# A helical minibinder against a Barstar family protein

The surface covered in this case lies across several helices and adjoining loops of a Barstar family protein from Cytophagales. It mixes many aspartates and glutamates with tryptophans and aliphatic side chains. The binder was an 80-residue miniprotein with two long helices.

Target sequence: MNNLSICIPADFPEEFGVIKIDANKTKTLREFYEVMAEVFEFPDYFGFNLDSFDEMINDLSWIEDEKLAVYFENSESFLVNERNETKIITLLDMLDATCEDWKWMEEVDDELPKKSLLFGFSAGERIQDLLNKLS

Starting binder: EDLKELLLELLKELRQEYRKLLKEFKEILKVEFKEILRELRDENDGGPPSPSVKSEIVRDMKKEMRDFRKALRRERLELE

Co-folded model of the target and the binder:
């Protein structure tokens, strides 16, 4: 399954815990960071910016779950109030890289601590166009 | 209008080069950390390092990856 995909919750592998997020609650980058901080229980020193998010989502040592899928319902609203599309693409690119980096850890040594992340979005032309710009 | 199209193509090419550099950096890190793990096994009479040492290694690898991504992201934004 792709790191970032347009799908339905049932498409995620059975072993993944699915976290559903209403994208109407993530219309801006600030809202996105606030929701992610709550869902992933980010530490109090989280700075609500891309660099701080990169640090948090690539650590997750405080979470016991190993396999997590984040699913955005109502994807037409995902970051819809962000006027700078480059910031949206930068975030999506970082999400994809994070998923890939967690997979890469298994190649180094299979006894190292592991996490697996996937991100999904409900069907929509806007999110499809955004994801197409990653490649 | 032609300028906008040119800038969008340059941004796309910049992202592709960024991804290539990250991939090359990952391969270097993989080799380096596999050798570190091998040396640690030798120091432990061939036994694997403790769970706490393994966690430290993961943290260091992730930090190196993150620092490299952050540096490349800064250079890309300066060019844009």
């Amino acid at each position: 399954m792709n790191n970032l995909s347009i799908c339905i919750p049932a498409d995620f592998p059975e072993e993944f815990g699915v976290i559903k997020i209403d994208a109407n609650k993530t219309k801006t980058l600030r809202e996105f960071y606030e929701v992610m901080a709550e869902v992933f229980e980010f530490p109090d020193y989280f700075g609500f910016n891309l660099d701080s998010f990169d640090e948090m989502i690539n650590d997750l040592s405080w979470i016991e779950d190993e396999k997590l899928a984040v699913y955005f319902e109502n994807s037409e609203s995902f970051l819809v109030n962000e006027r700078n599309e480059t910031k949206i693409i930068t975030l999506l690119d970082m999400l994809d890289a994070t998923c890939e980096d967690w997979k890469w850890m298994e190649e180094v040594d299979d006894e190292l601590p592991k996490k697996s992340l996937l991100f999904g979005f409900s069907a929509g032309e806007r999110i499809q166009d955004l994801l197409n710009k990653l490649s | 209008e032609d300028l906008k199209e040119l800038l969008l193509e340059l941004l796309k090419e910049l992202r592709q080069e960024y991804r290539k550099l990250l991939k090359e950096f990952k391969e270097i890190l993989k080799v380096e950390f596999k050798e570190i793990l091998r040396e640690l096994r030798d120091e432990n009479d061939g036994g694997p390092p403790s769970p706490s040492v393994k966690s430290e290694i993961v943290r260091d690898m992730k930090k190196e990856m993150r620092d490299f991504r952050k540096a490349l992201r800064r250079e890309r934004l300066e060019l844009e």

All structures and binding effects described here were computed, and none is an experimental finding. Each step placed mutations in the running best, initially the starting binder, and was compared with it. Mutated residues always belong to the binder.

## Step 1: R15→F and M65→L

R15 in helix 1 became aromatic, and M65 in helix 2 became branched. Their contacts were unknown, because the starting binder could not be placed reliably on the target. The pair was predicted to be harmless but no help. Placement stayed uncertain, and the start remained the running best.

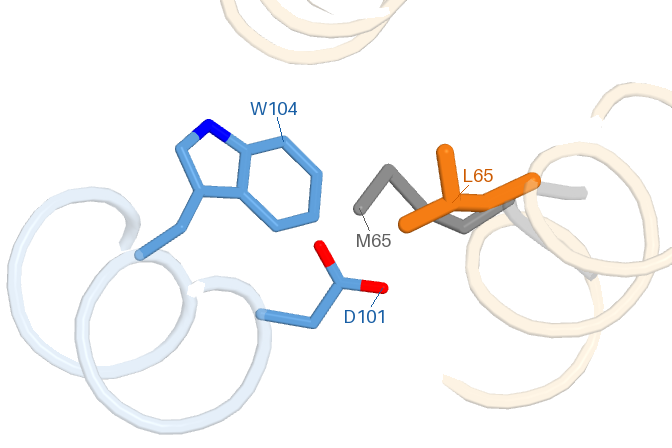
M65→L near target D101 and W104, with the old side chain gray, the new one orange and target residues blue. The close-ups each come from a single predicted structure, whose polar contacts are dashed; the discussion ignores those that don't recur across predictions.

## Step 2: R69→N and K70→L

Two neighboring positive charges in helix 2, neither with known partners, were removed. This was predicted to diminish binding and was dropped. Losing charge opposite an acidic target may have mattered, but no dependable structure showed it.

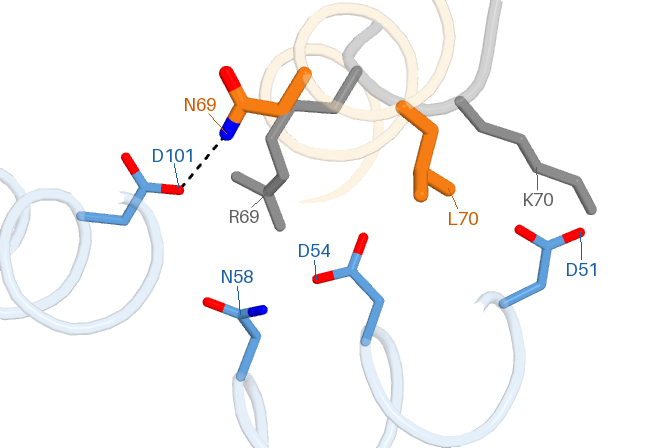
R69→N and K70→L near target D51, D54, N58 and D101.

## Step 3: R15→K, K26→D and L37→H

These mutations, all at helix 1 positions without assigned contacts, included a charge reversal at 26. They were predicted to be harmful and were discarded. The variant also lacked a clear binding mode, leaving the cause open.

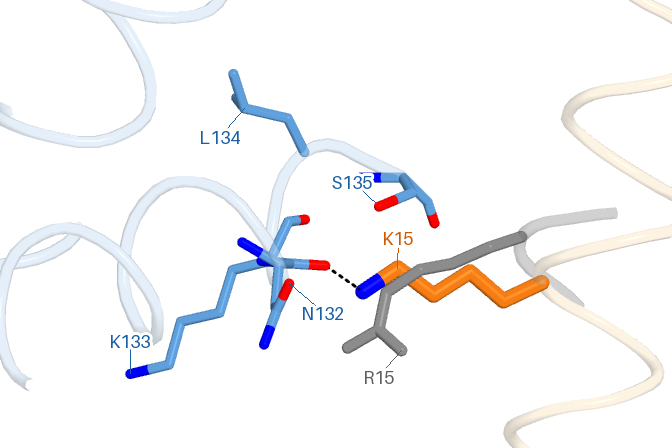
R15→K near target N132, K133, L134 and S135, with the old binder overlaid on the new pose.

## Step 4: R69→M, R73→N and R76→S

Three helix 2 arginines with unknown partners became neutral. Predicted binding was essentially unchanged, and the start was retained. With neither design convincingly docked, this said little about the arginines' value.

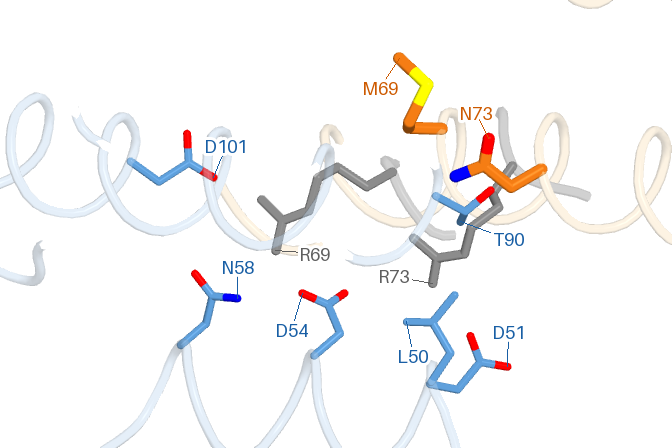
R73→N and R69→M near target L50, D51, D54, N58, T90 and D101.

## Step 5: R41→E, R66→K and E80→D

A charge reversal in helix 1 accompanied conservative swaps in helix 2 and at the C-terminus, again without known contacts. The set was predicted to be harmless, though it brought no gain. No definite interface emerged, and it was not kept.

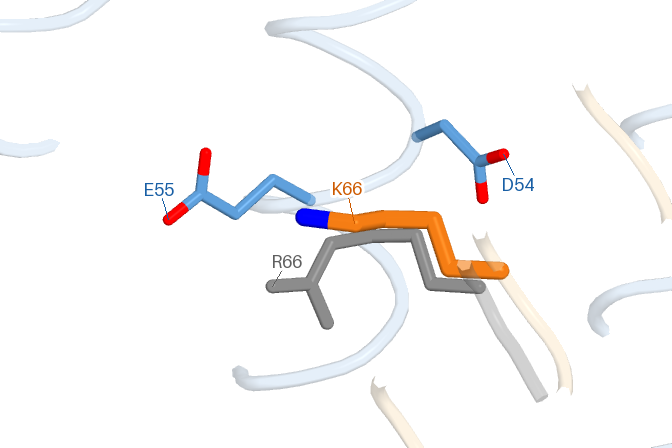
R66→K near target D54 and E55.

## Step 6: K26→R, V58→H and R76→I

K26 in helix 1 and V58 and R76 in helix 2 had no established partners. Replacing them was predicted to boost binding, and the variant became the running best.

A credible complex now appeared. R26 formed a salt bridge with target D101, lay against target W104 and made a backbone hydrogen bond with it. H58 nestled against target M105, L112 and P113, while I76 only grazed target T86 and T90. Arginine's flat, charged end suits a carboxylate beside an aromatic ring, so R26 plausibly contributed, although no mutation was tested alone.

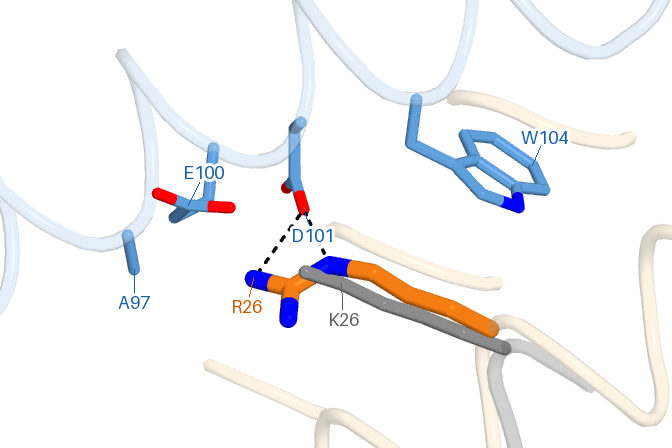
K26→R with target A97, E100, D101 and W104.

## Step 7: E1→S, M61→I and M65→L

The N-terminal E1 had no lasting contact, whereas both helix 2 methionines rested on target W104. The mutations were predicted to be helpful and were carried forward.

S1 remained free. I61 touched target W104 and M105, and L65 touched target D101 and W104. Elsewhere, binder L37 reached target D109 and binder K62 hydrogen-bonded to target N58, while R26 lost its backbone bond. Branched side chains may have fitted the tryptophan more snugly. M65→L had also been part of the neutral step 1, so any benefit probably depended on context.

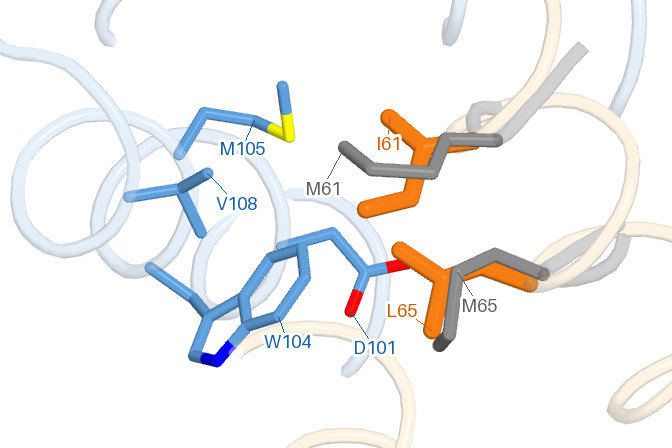
M61→I and M65→L with target D101, W104, M105 and V108.

## Step 8: S55→E, K62→V and R66→D

In helix 2, S55 had no regular partner. K62 hydrogen-bonded to target N58 and lay along target W102 and M105, and R66 leaned on target D54 and E55. The set was predicted to diminish binding and was dropped.

Binder E55 just brushed target L112, V62 kept only target M105, and D66 came close to the like-charged target D101. Repulsion and the loss of lysine's reach were likely causes.

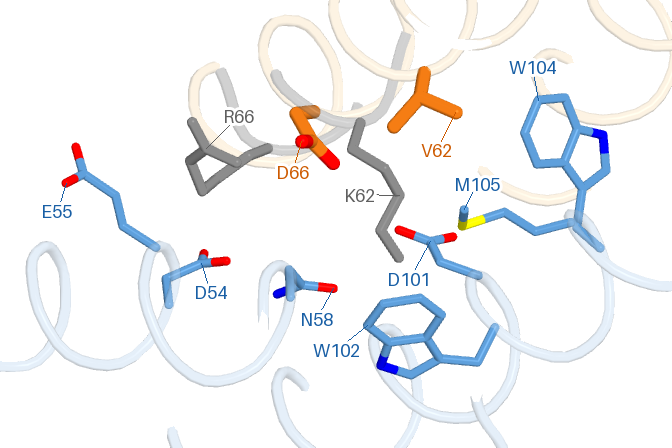
K62→V and R66→D with target D54, E55, N58, D101, W102, W104 and M105.

## Step 9: R26→S and F33→S

In helix 1, R26 paired with target D101 and covered target E100 and W104, while F33 skimmed target V108. Shrinking both was predicted to be very harmful, and the running best stood.

The serines made only glancing contacts, both with target W104 and S33 also with target V108. Serine could supply neither arginine's charge nor its surface, though losing F33 might also have loosened the binder's own core.

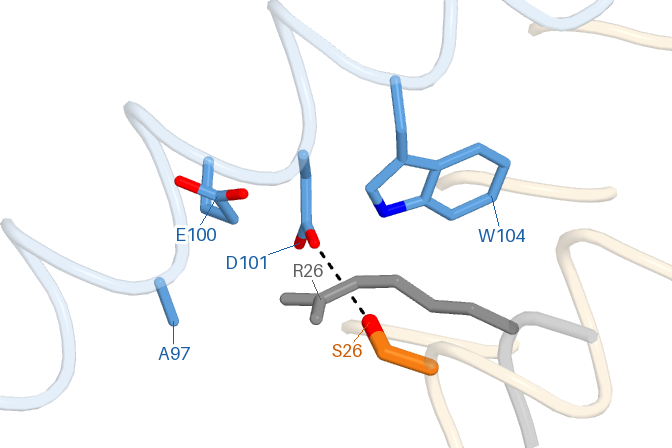
R26→S with target A97, E100, D101 and W104.

## Step 10: R26→Y, K62→E and L77→M

R26 held the salt bridge to target D101, K62 bonded to target N58, and L77, late in helix 2, lightly met target T86, K87 and T90. Predicted binding was sharply diminished, and the variant was rejected. It could no longer be placed reliably, perhaps because tyrosine cannot form a salt bridge and glutamate added negative charge opposite an acidic surface.

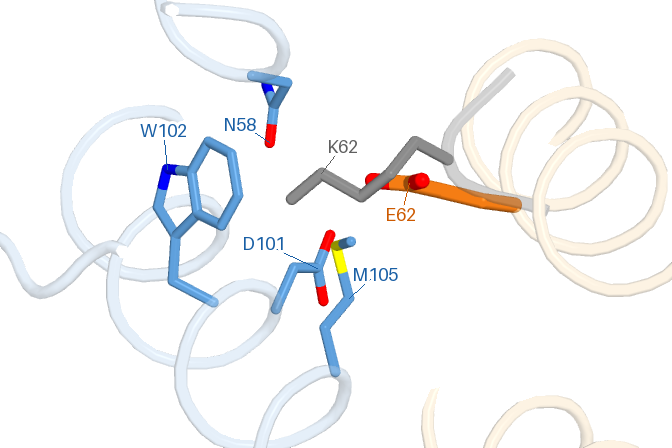
K62→E with target N58, D101, W102 and M105.

## Step 11: R15→W, L65→H and K70→V

R15 touched target I89, hydrogen-bonded to target T90 and paired with target D93. L65 lay on target D101 and W104, and K70 paired with target D51. The replacements were predicted to be severely harmful and were discarded. No clear pose survived, possibly because salt-bridge partners vanished from both helices while a polar ring replaced the leucine.

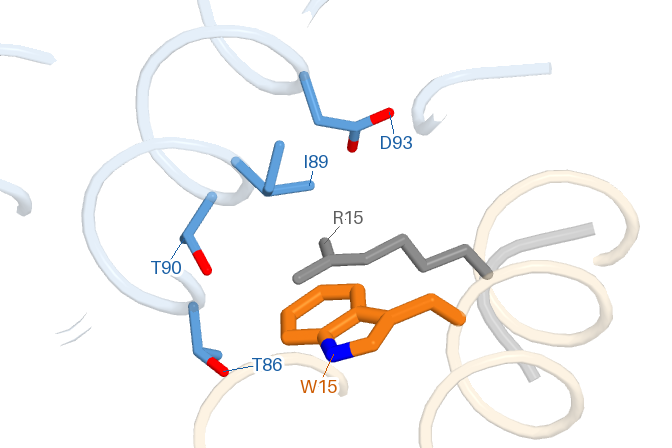
R15→W with target T86, I89, T90 and D93.

## Step 12: R19→F, K54→R and R69→N

R19 in helix 1 paired with target D93 and bonded to the backbone of target L134. K54 paired with target E111, and R69 bridged target D54 and D101. The model predicted greatly diminished binding, so the set was dropped. Docking became uncertain. Since K54→R preserved charge, the two lost arginines were the likelier causes.

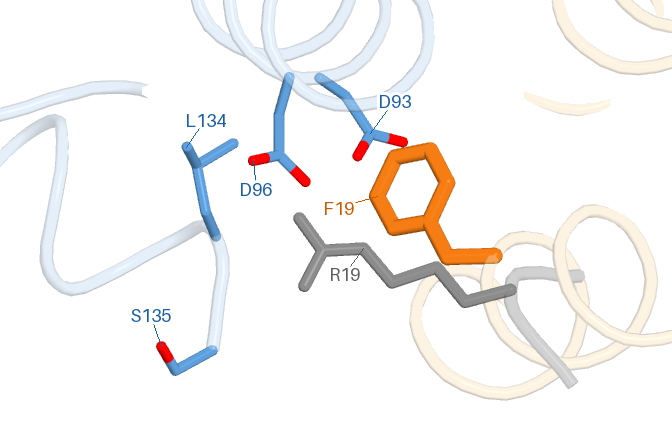
R19→F with target D93, D96, L134 and S135, the variant overlaid on the earlier design's pose.

## Step 13: R19→A, K62→D and L65→A

This step shortened R19, the partner of target D93 and L134; K62, beside target N58, W102 and M105; and L65, on target D101 and W104. It was predicted to be highly harmful and was not kept. The complex lost its definition, plausibly because the alanines left gaps and aspartate brought an unfavorable charge.

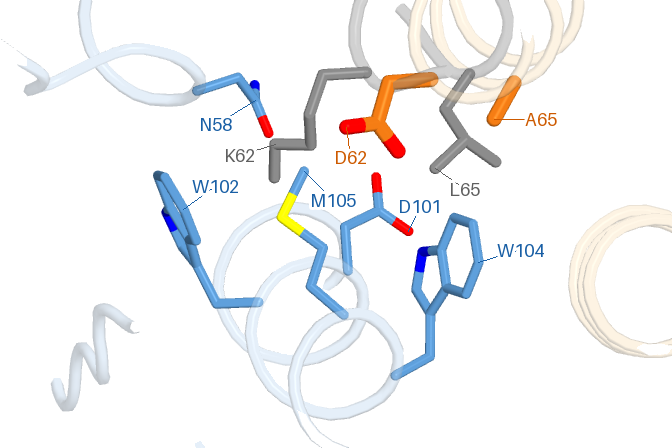
K62→D and L65→A with target N58, D101, W102, W104 and M105.

## Step 14: K34→Q and E80→Q

K34 in helix 1 touched target V108, and the terminal E80 hydrogen-bonded to target T86. The glutamines were predicted to boost binding and entered the running best.

Q34 kept its contact and added hydrogen bonds to the backbone of target E107 and V108. Q80 preserved the bond to target T86. The gain could have come from the amide's fit to the backbone, from removing a negative charge at 80, or from both.

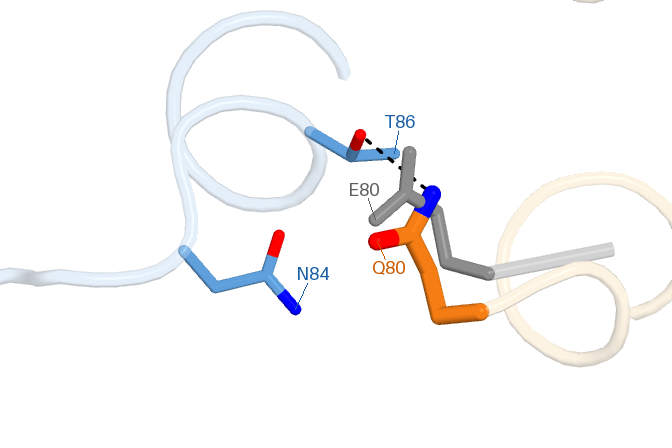
E80→Q with target N84 and T86.

## Step 15: K30→E, R66→I and R69→M

K30 in helix 1 paired with target E107 and lay across target W104 and V108. R66 rested on target D54 and E55, and R69 bridged target D54 and D101. This combination was predicted to be very harmful and was abandoned. No trustworthy pose remained, probably because so much complementary charge was removed or reversed.

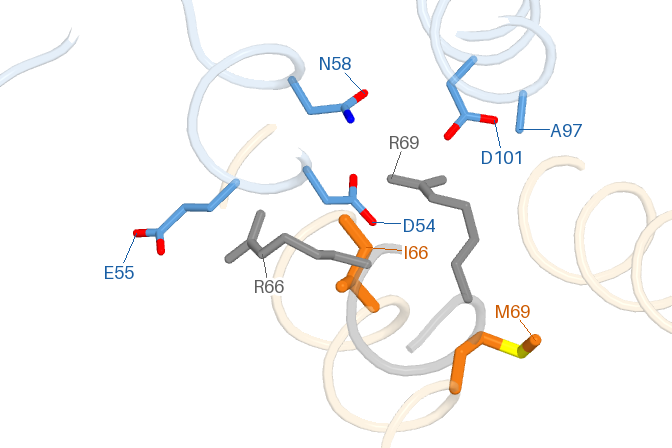
R66→I and R69→M with target D54, E55, N58, A97 and D101, the variant overlaid on the earlier design's pose.

## Step 16: L7→Q, K54→L and R66→F

L7 in helix 1 had no persistent contact, K54 touched target E111 and L112, and R66 lay against target D54 and E55. The three were predicted to be helpful and were carried forward.

Q7 stayed free, L54 touched target E111, and F66 spread across target D51, D54 and E55. Binder P48 reached target E111, while binder K70 lost its salt bridge. R66 had formed no salt bridge, so a broad ring may have served as well, but these contacts did not clearly explain the gain.

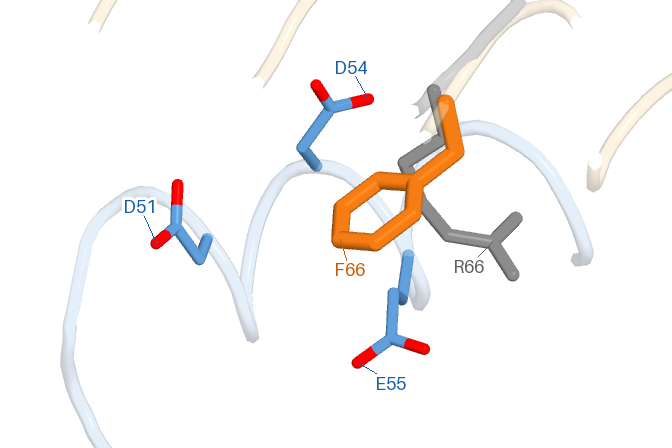
R66→F with target D51, D54 and E55.

## Step 17: L22→F, K30→Q and K62→M

L22 in helix 1 grazed target A97. K30 paired with target E107, and K62 bonded to target N58 beside target W102 and M105. Changing them was predicted to diminish binding greatly, and the running best was retained. The pose became unreliable. Both replacements for lysine kept some length but lost the charge, which may have been decisive, although crowding by F22 was also possible.

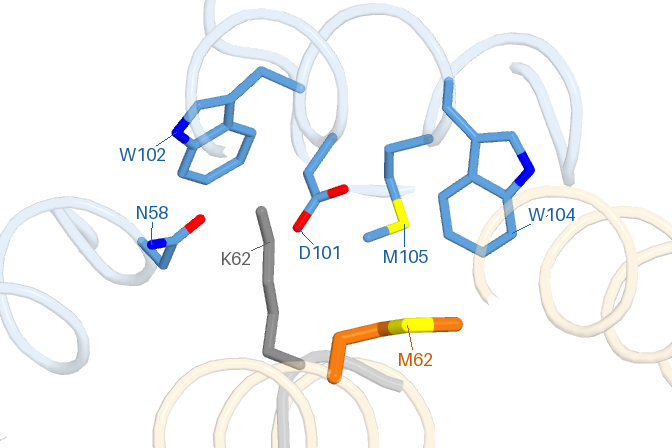
K62→M with target N58, D101, W102, W104 and M105, the variant overlaid on the earlier design's pose.

## What the target wants from a binder

The best design was that of step 16, which included the mutations from steps 6, 7 and 14. Its predicted binding was far better than the start's, with a well-defined modelled interface.

Final binder: SDLKELQLELLKELRQEYRKLLKEFREILKVEFQEILRELRDENDGGPPSPSVLSEIHRDIKKELFDFRKALRREILELQ

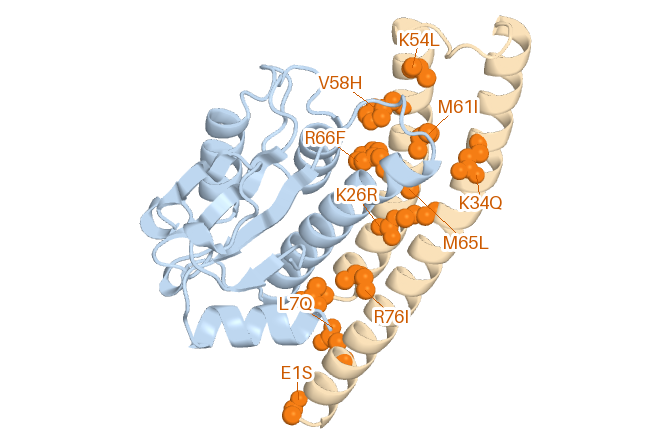
The whole final complex, with the target pale blue, the binder pale orange and side chains that differ from the start as orange spheres.

The predictions favored long, positive side chains opposite particular carboxylates: binder R19 at target D93, R26 at D101, K30 at E107, and R69 at D54 and D101. Binder R41 and R73 added salt bridges, R15 hydrogen-bonded near target T90, and K62 combined a bond to target N58 with contact along W102 and M105.

They also favored covering target W104 with aliphatic side chains at binder 29, 61 and 65, beside the stems of R26 and K30. Neutral residues suited other sites: histidine at binder 58, glutamine at 34 and 80, leucine at 54 and phenylalanine at 66.

The changes to avoid, in these predictions, were acids at binder 26, 30, 62 or 66, small or polar residues at 65, and loss of the basic side chains at 15, 19, 26, 30, 62 or 69. Every step combined mutations, so these preferences remain inferences from groups of changes.